# Designing a nanobody against a single-stranded DNA-binding protein

The target is a single-stranded DNA-binding protein from Flavobacteriia, or possibly one domain of it.

Target sequence: MNHVNLIGKVSSAPTFTQLNDGRKIAKFSMSTKEIYLDAEGKTKTRNNWHLLTAWGRWIKVLEELGQVGSEMAIEGKLVSRFYNSNGQKKYVSEVEVNDIILM

Starting nanobody, numbered sequentially along the chain: EVQLQASGGGLVQAGGSLRLSCAASGSIYAIRSMAWYRQSPGKERELVAKSTFDGTSYADSVKGRFTISNDAAKNTVDLQMNSLKPEDTAVYYCNAEVFTFVGDEDVELNVWGQGTQVTVSS

In silico complex, binder last:
């Protein structure tokens, strides 16, 4: 099973590009807030940052409603992609969007 | 192609204020960090302020006087510099770690602006 759920806020404006095969994709990022207890029982907050890829019916949704700060619930899957980072290929985990609920 | 354009430098009297601005251009779909560095002649470039998803940080020498802020919708980062001192004289560089496309390839870049001169006279 490969299933990811995120609830958070858009942290960068979506970028849209057309692939060589004619498909249009959207790339963006989200932040999620985690509240946890440290080893001494004190409440701590941590922000996590996630890369996302969407296509199909979500393109129009993101173009119209995907502003920075928009709160969304995302259902999707975790994928690894190669990124070129300073001349080296590195694995980067991202979420491939299956469903978006605007909140 | 991602480029950073810094602006807002100039000559100011001690105790004055300046606001530096840095705009990132290009197709950027995520920003890991945006930062300001400075370099005085004969010295190493030093981090002044950095903004990430997790918050902001400052060099000890500027805490309480400088404020970094960003506008993720516009891909800009500003540095408000108050209570300027002659020792703040330097070339100020913006820096960003960004994710973008080159063709169909996802790329993470560490990008630097050209720099803007700040001169603080006594």
């Amino acid at each position: 099973m490969n299933h990811v759920n995120l609830i958070g806020k858009v942290s960068s404006a979506p970028t849209f590009t057309q692939l060589n095969d004619g498909r249009k994709i959207a790339k963006f990022s989200m932040s999620t807030k985690e509240i946890y207890l440290d080893a001494e029982g004190k409440t701590k907050t941590r922000n996590n940052w996630h890369l996302l890829t969407a296509w199909g019916r979500w393109i129009k949704v993101l173009e119209e409603l995907g502003q920075v700060g928009s709160e969304m619930a995302i259902e999707g899957k975790l994928v690894s992609r190669f990124y070129n980072s300073n001349g080296q290929k590195k694995y980067v985990s991202e979420v491939e969007v299956n469903d978006i609920i605007l909140m | 192609e991602v480029q950073l354009q810094a602006s807002g430098g100039g000559l100011v009297q001690a105790g004055g204020s300046l606001r530096l601005s840095c705009a990132a251009s290009g197709s950027i779909y995520a920003i890991r960090s945006m930062a300001w560095y400075r370099q005085s002649p004969g010295k190493e470039r030093e981090l002044v302020a950095k903004s990430t998803f997790d918050g902001t940080s400052y060099a000890d020498s500027v805490k309480g006087r400088f404020t970094i802020s960003n506008d993720a919708a516009k891909n800009t980062v500003d540095l408000q510099m108050n209570s300027l001192k002659p020792e703040d004289t330097a070339v100020y560089y913006c820096n960003a770690e960004v994710f973008t496309f080159v063709g169909d390839e996802d790329v993470e870049l560490n990008v630097w602006g050209q720099g803007t001169q700040v001169t603080v006279s006594s």

All structures and binding outcomes here come from computer predictions of the complex, not from measurements.

## The binder's CDR1

Problem 1. The starting design has no reliable pose, so its CDR1 residue Ala30 has no known contacts. Does p.Ala30Trp give the target a stronger partner?

Solution. No, a weaker one is predicted. The pose stays uncertain, so no contact explains the cost of the bulky ring. The starting sequence remains the working design.

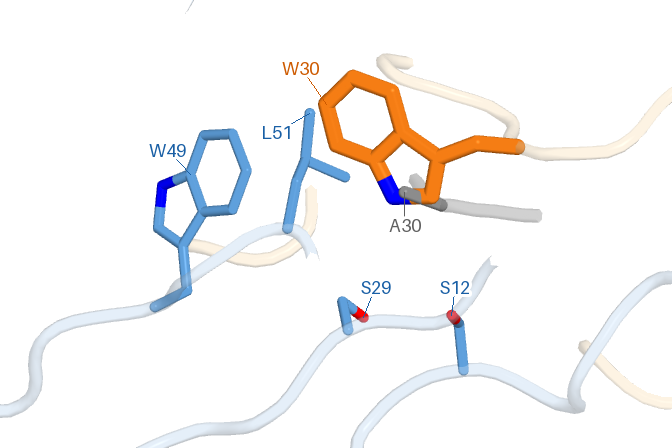
The p.Ala30Trp edit with the target's Ser12, Ser29, Trp49 and Leu51, showing the old side chain in gray, the new one in orange and target residues in blue. These views use one predicted model apiece and draw its polar contacts as dashes; a bond that most other predictions lack is treated as absent in the text.

Problem 2. If p.Ala30Pro, at the same unplaced alanine, were the only difference from the working design, would binding remain the same?

Solution. No, it is predicted to decrease, and the edit is dropped. Proline restricts the backbone and might distort CDR1, but without a trustworthy pose this is only a guess.

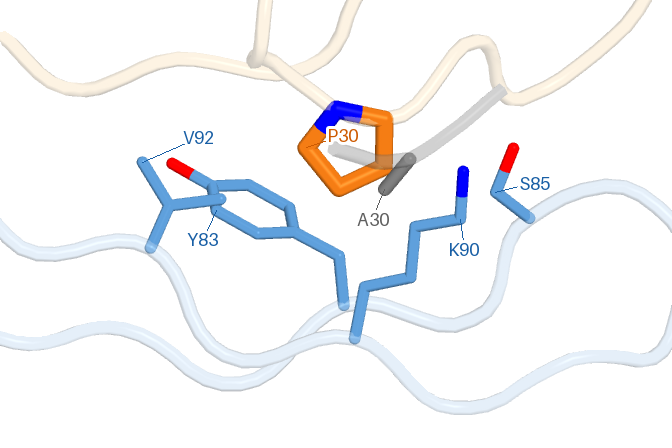
The p.Ala30Pro edit with the target's Tyr83, Ser85, Lys90 and Val92, the old binder laid onto the new pose.

Problem 3. The binder's neighbouring Tyr29 also has no established contacts. Does p.Tyr29Asp undermine the working design?

Solution. Yes, predicted binding falls, so tyrosine stays. An aromatic ring gives way to a short, charged side chain, but neither version is placed well enough to show why that matters.

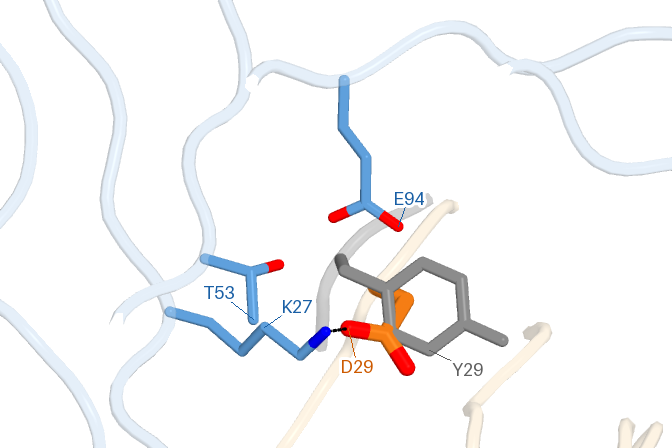
The p.Tyr29Asp edit with the target's Lys27, Thr53 and Glu94, the old binder laid onto the new pose.

## The CDR3 and CDR1 loops

Problem 4. In the binder's CDR3, Asp104 has no contacts that can be assigned with confidence. Is p.Asp104Glu worth making?

Solution. Probably, yes. A gain in binding is predicted, and a credible pose appears. Glu104 rests against the target's Leu19 and Asn20 and hydrogen-bonds to both the backbone and the side chain of Asn20. Glutamate keeps the charge and adds a methylene group, which probably supplies the reach for these contacts. The edit joins the working design.

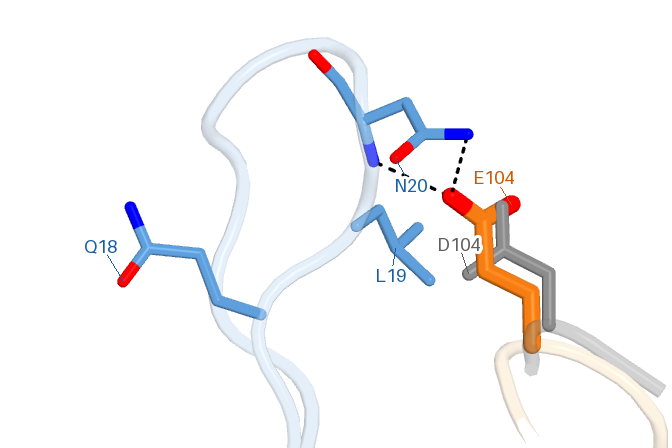
The p.Asp104Glu edit with the target's Gln18, Leu19 and Asn20.

Problem 5. In this pose, the binder's Ala30 sits against the target's Trp49. What is the verdict on p.Ala30Gln?

Solution. Strongly detrimental in the prediction, and alanine stays. The complex loses its defined pose. The space beside Trp49 may suit only a small side chain that leaves the backbone unstrained, which would also fit the tryptophan and proline results.

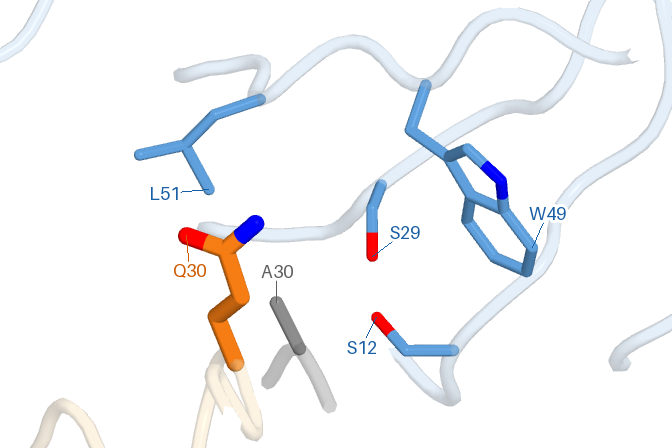
The p.Ala30Gln edit with the target's Ser12, Ser29, Trp49 and Leu51.

Problem 6. The binder's Tyr29 now lies against the target's Thr15, Lys27 and Leu51. Does p.Tyr29Ser give the target a stronger partner?

Solution. No, a much weaker one is expected, with no dependable pose, and the edit is discarded. Serine keeps a hydroxyl but, like aspartate, lacks the ring. That suggests tyrosine's value lies in the broad surface it lays across these residues.

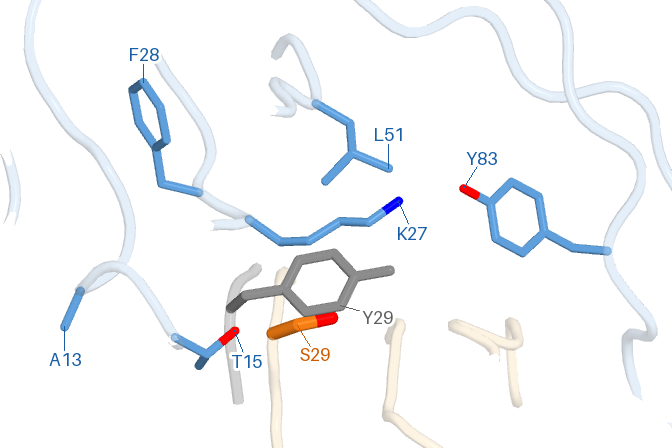
The p.Tyr29Ser edit with the target's Ala13, Thr15, Lys27, Phe28, Leu51 and Tyr83.

## CDR3 around the target's Tyr83

Problem 7. The binder's Phe99 nestles against the target's Trp49, Leu51 and Tyr83. If p.Phe99Met were the only difference from the working design, would binding remain the same?

Solution. No, the model has it decreasing, and the pose becomes uncertain. Methionine is hydrophobic but flexible, and probably matches this largely aromatic patch less well than a flat, rigid ring. Phe99 is kept.

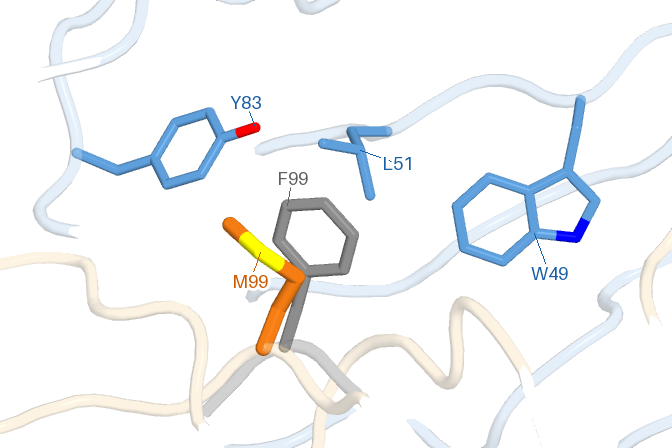
The p.Phe99Met edit with the target's Trp49, Leu51 and Tyr83.

Problem 8. The binder's Asp106 forms a salt bridge with the target's Lys27, touches Tyr83 and makes a backbone-to-backbone hydrogen bond with Asn84. Does p.Asp106Val undermine what the working design does well?

Solution. Yes, severely, according to the prediction, so it is not adopted. No reliable pose remains. Valine could in principle keep the backbone bond, but it cannot pair with lysine, so the missing negative charge is a likely cause.

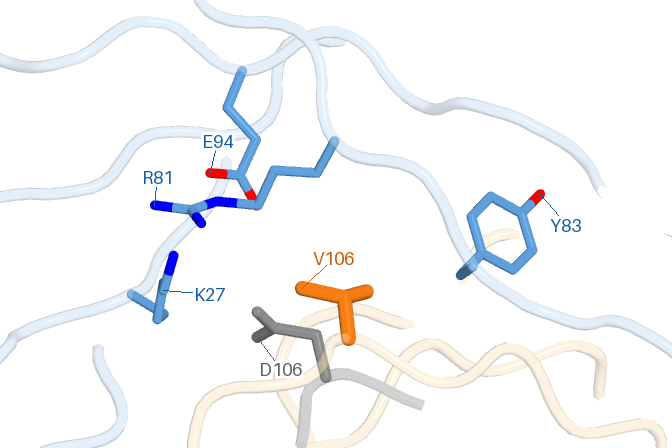
The p.Asp106Val edit with the target's Lys27, Arg81, Tyr83 and Glu94.

Problem 9. The binder's Phe99 still rests on the target's Trp49, Leu51 and Tyr83. Is p.Phe99Ser worth making?

Solution. Probably not; binding is predicted to fall sharply, and the binder can no longer be placed with confidence. Small, polar serine presumably leaves bare a patch that methionine could at least partly cover. The working design is unchanged.

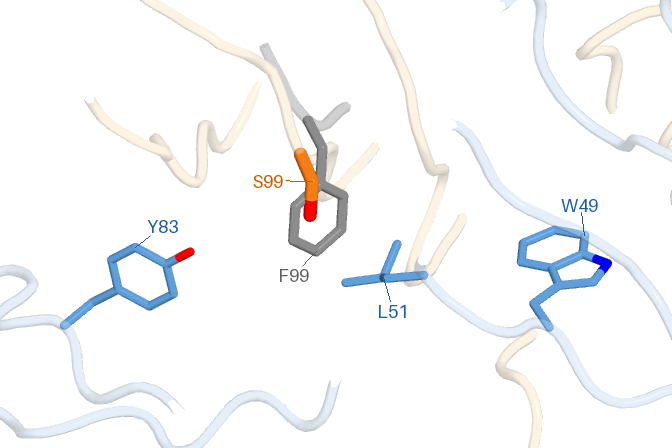
The p.Phe99Ser edit with the target's Trp49, Leu51 and Tyr83.

## Around the target's Thr15

Problem 10. In CDR3, the binder's Phe101 contacts the target's Thr15, Thr17 and Lys27. What is the verdict on p.Phe101Trp?

Solution. Neutral, with predicted binding about the same. Trp101 hydrogen-bonds to the target's Thr15 and lies against Thr17, Ile25 and Lys27. Elsewhere, the binder's Phe53 gains contact with the target's Asn48, while the binder's Glu105 stops packing against the target's Asn84. The larger ring seems to fit, and the gains and losses may cancel. Phenylalanine stays.

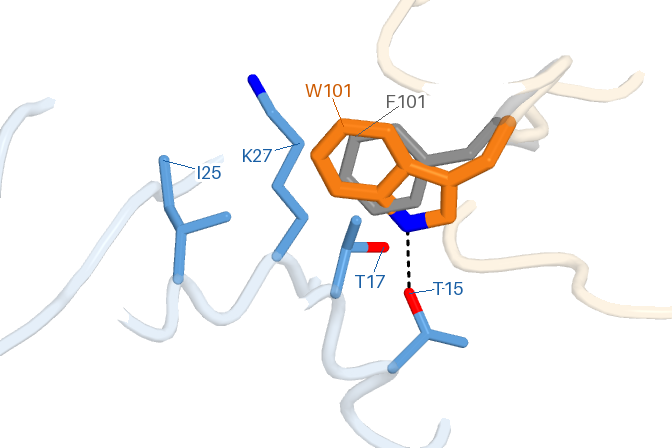
The p.Phe101Trp edit with the target's Thr15, Thr17, Ile25 and Lys27.

Problem 11. Does p.Phe101Tyr, at the same ring beside the target's Thr15, Thr17 and Lys27, give the target a stronger partner?

Solution. No, a far weaker one is predicted, without a settled pose, and the edit is set aside. Size alone is an unlikely reason, since tryptophan is tolerated. The hydroxyl at the ring's tip may be badly placed, but the contacts do not establish this.

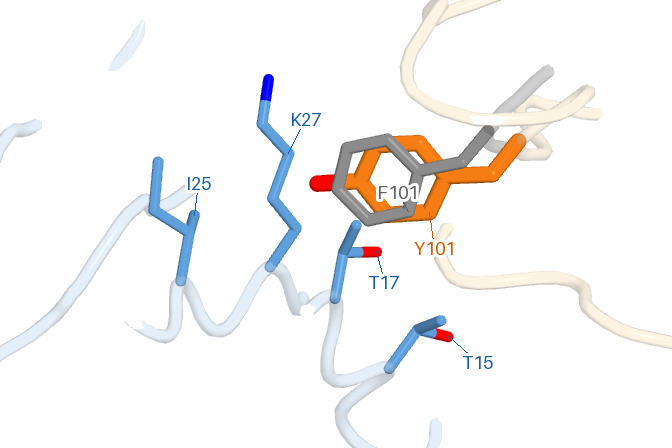
The p.Phe101Tyr edit with the target's Thr15, Thr17, Ile25 and Lys27.

Problem 12. In CDR1, the binder's Ser27 only grazes the target's Thr15. If p.Ser27Pro were the only difference from the working design, would binding remain the same?

Solution. Yes, it is expected to stay about the same. Pro27 brushes Thr15 just as lightly, although the binder's Glu105 loses its packing against the target's Asn84. This position probably lies too near the edge of the interface to matter much. Serine is retained.

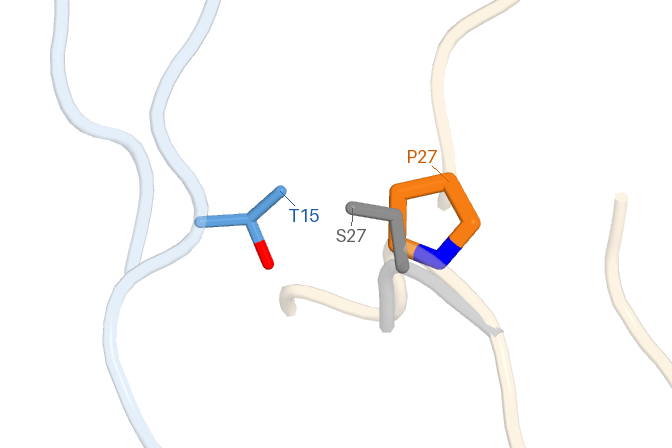
The p.Ser27Pro edit with the target's Thr15.

## CDR3 along the target's strands and loops

Problem 13. The binder's Asp106 pairs with the target's Lys27, touches Tyr83 and bonds to the backbone of Asn84. Does p.Asp106His undermine this arrangement?

Solution. Yes, a large loss of binding is predicted, and the pose becomes unreliable. Histidine can form hydrogen bonds but, like valine, offers Lys27 no negative charge. Both results point to the salt bridge, though shape may matter too. Aspartate stays.

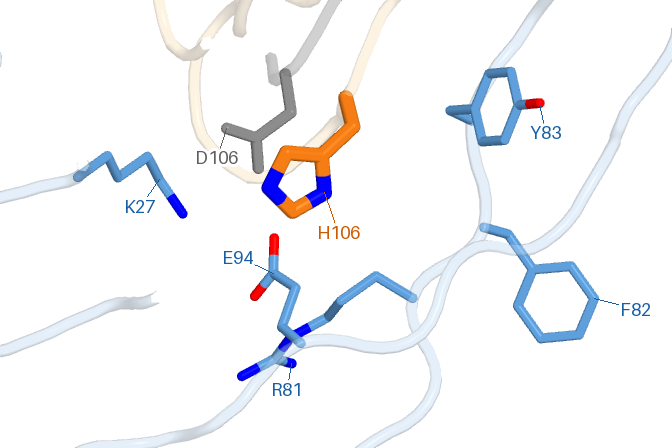
The p.Asp106His edit with the target's Lys27, Arg81, Phe82, Tyr83 and Glu94.

Problem 14. Is p.Phe99Asp worth making, where the binder's ring meets the target's Trp49, Leu51 and Tyr83?

Solution. Probably not; computed binding drops steeply, no clear pose emerges, and the edit is discarded. Aspartate removes the ring and brings a charge to a largely nonpolar surface, where shedding its water is likely to be costly.

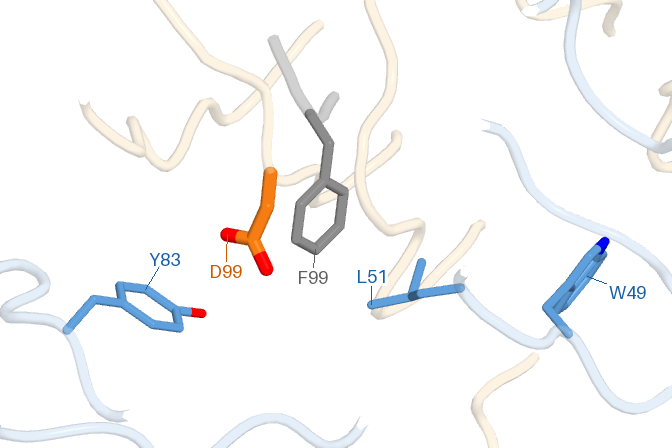
The p.Phe99Asp edit with the target's Trp49, Leu51 and Tyr83.

Problem 15. What is the verdict on p.Phe99Gly, which removes the binder's side chain from that same patch altogether?

Solution. Highly detrimental in the model, again with an uncertain pose, so Phe99 remains. Glycine adds no charge or polar group, which suggests that losing the packing is damaging in itself, though a looser backbone may contribute. Among the replacements, hydrophobic methionine costs least.

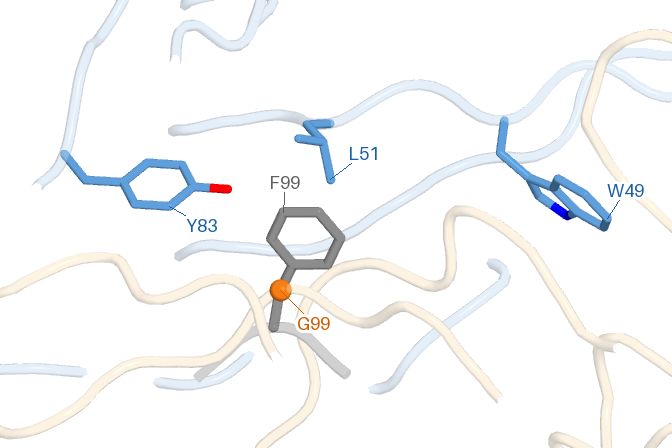
The p.Phe99Gly edit with the target's Trp49, Leu51 and Tyr83.

Problem 16. The binder's Glu104 lies against the target's Leu19 and Asn20 and hydrogen-bonds to Asn20. Does p.Glu104Leu give the target a stronger partner?

Solution. No, a much weaker one is predicted, with no trustworthy pose, and glutamate is kept. Leucine might suit Leu19, but its side chain cannot hydrogen-bond. Taken with aspartate's poorer showing, this suggests the position needs both reach and a polar tip.

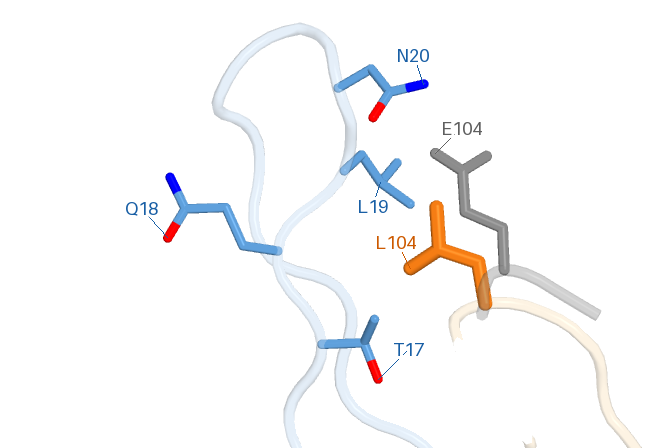
The p.Glu104Leu edit with the target's Thr17, Gln18, Leu19 and Asn20.

Problem 17. In CDR3, the binder's Gly103 makes only glancing contact with the target's Thr17. If p.Gly103Asn were the only difference from the working design, would binding remain the same?

Solution. No, it is predicted to increase greatly, and the edit is carried forward. Asn103 itself has no consistent contact with the target. The binder's Phe101 gains the target's Leu19 and loses Thr15, the binder's Glu105 loses a hydrogen bond to the target's Asn84, and the binder's Asp106 comes close to the like-charged target Glu94. These mixed shifts do not explain the gain. Asparagine is less flexible than glycine and may steady the loop in a useful shape.

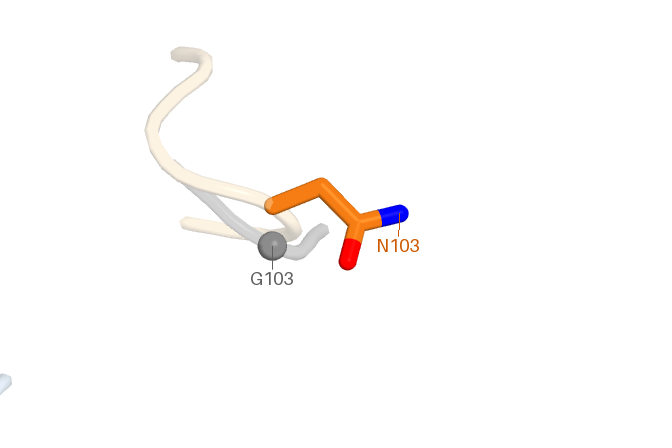
The p.Gly103Asn edit, with no target residue close enough to be drawn.

## The whole interface

The best design overall carries p.Gly103Asn/p.Asp104Glu. It is predicted to bind far better than the start, with moderate confidence in the modelled interface.

Final sequence: EVQLQASGGGLVQAGGSLRLSCAASGSIYAIRSMAWYRQSPGKERELVAKSTFDGTSYADSVKGRFTISNDAAKNTVDLQMNSLKPEDTAVYYCNAEVFTFVNEEDVELNVWGQGTQVTVSS

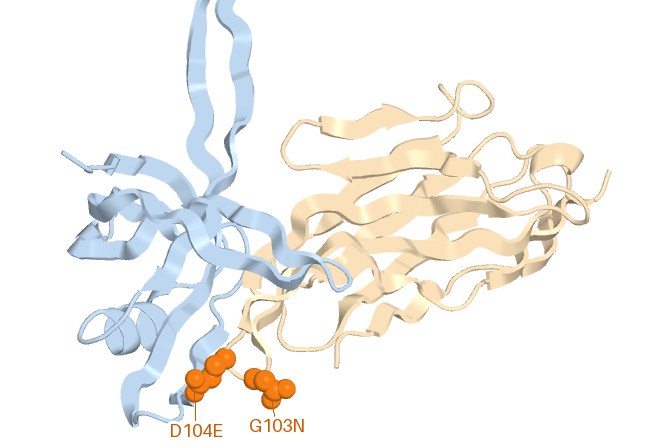
The final complex, with the target in pale blue, the binder in pale orange and the side chains of p.Gly103Asn/p.Asp104Glu as orange spheres.

Several contacts in this model involve binder positions that no trial changes. The binder's Phe53, in CDR2, lies against the target's Asn47, Asn48 and Trp49, and its framework Ala73 touches the target's Val68. The binder's Glu105 rests on the target's Asn84, while its Glu108 hydrogen-bonds to the target's Asn84 backbone and Ser85 and forms a salt bridge with Lys90. Like charges also meet, with the binder's Arg32 near the target's Lys90 and its Asp106 near the target's Glu94, but their cost is untested.

The predictions favor a binder that lays aromatic rings on the target's strands. Phe99 covers the target's Trp49, Leu51 and Tyr83; Tyr29 covers the target's Thr15 and Lys27, with a backbone hydrogen bond to Ser12; and Phe101 covers the target's Thr17, Leu19, Ile25 and Lys27. Tryptophan does about as well at binder position 101 when tried alongside Gly103. Next to the target's Trp49, the small Ala30 is preferred.

They also favor well-placed acidic side chains in CDR3, with Glu104 reaching the target's Asn20 and Asp106 pairing with its Lys27, along with asparagine at binder position 103, perhaps for loop shape. On the binder, they argue against small or charged residues at 29 and 99, even methionine at 99, larger residues or proline at 30, tyrosine at 101, a shorter or nonpolar side chain at 104, and loss of the negative charge at 106.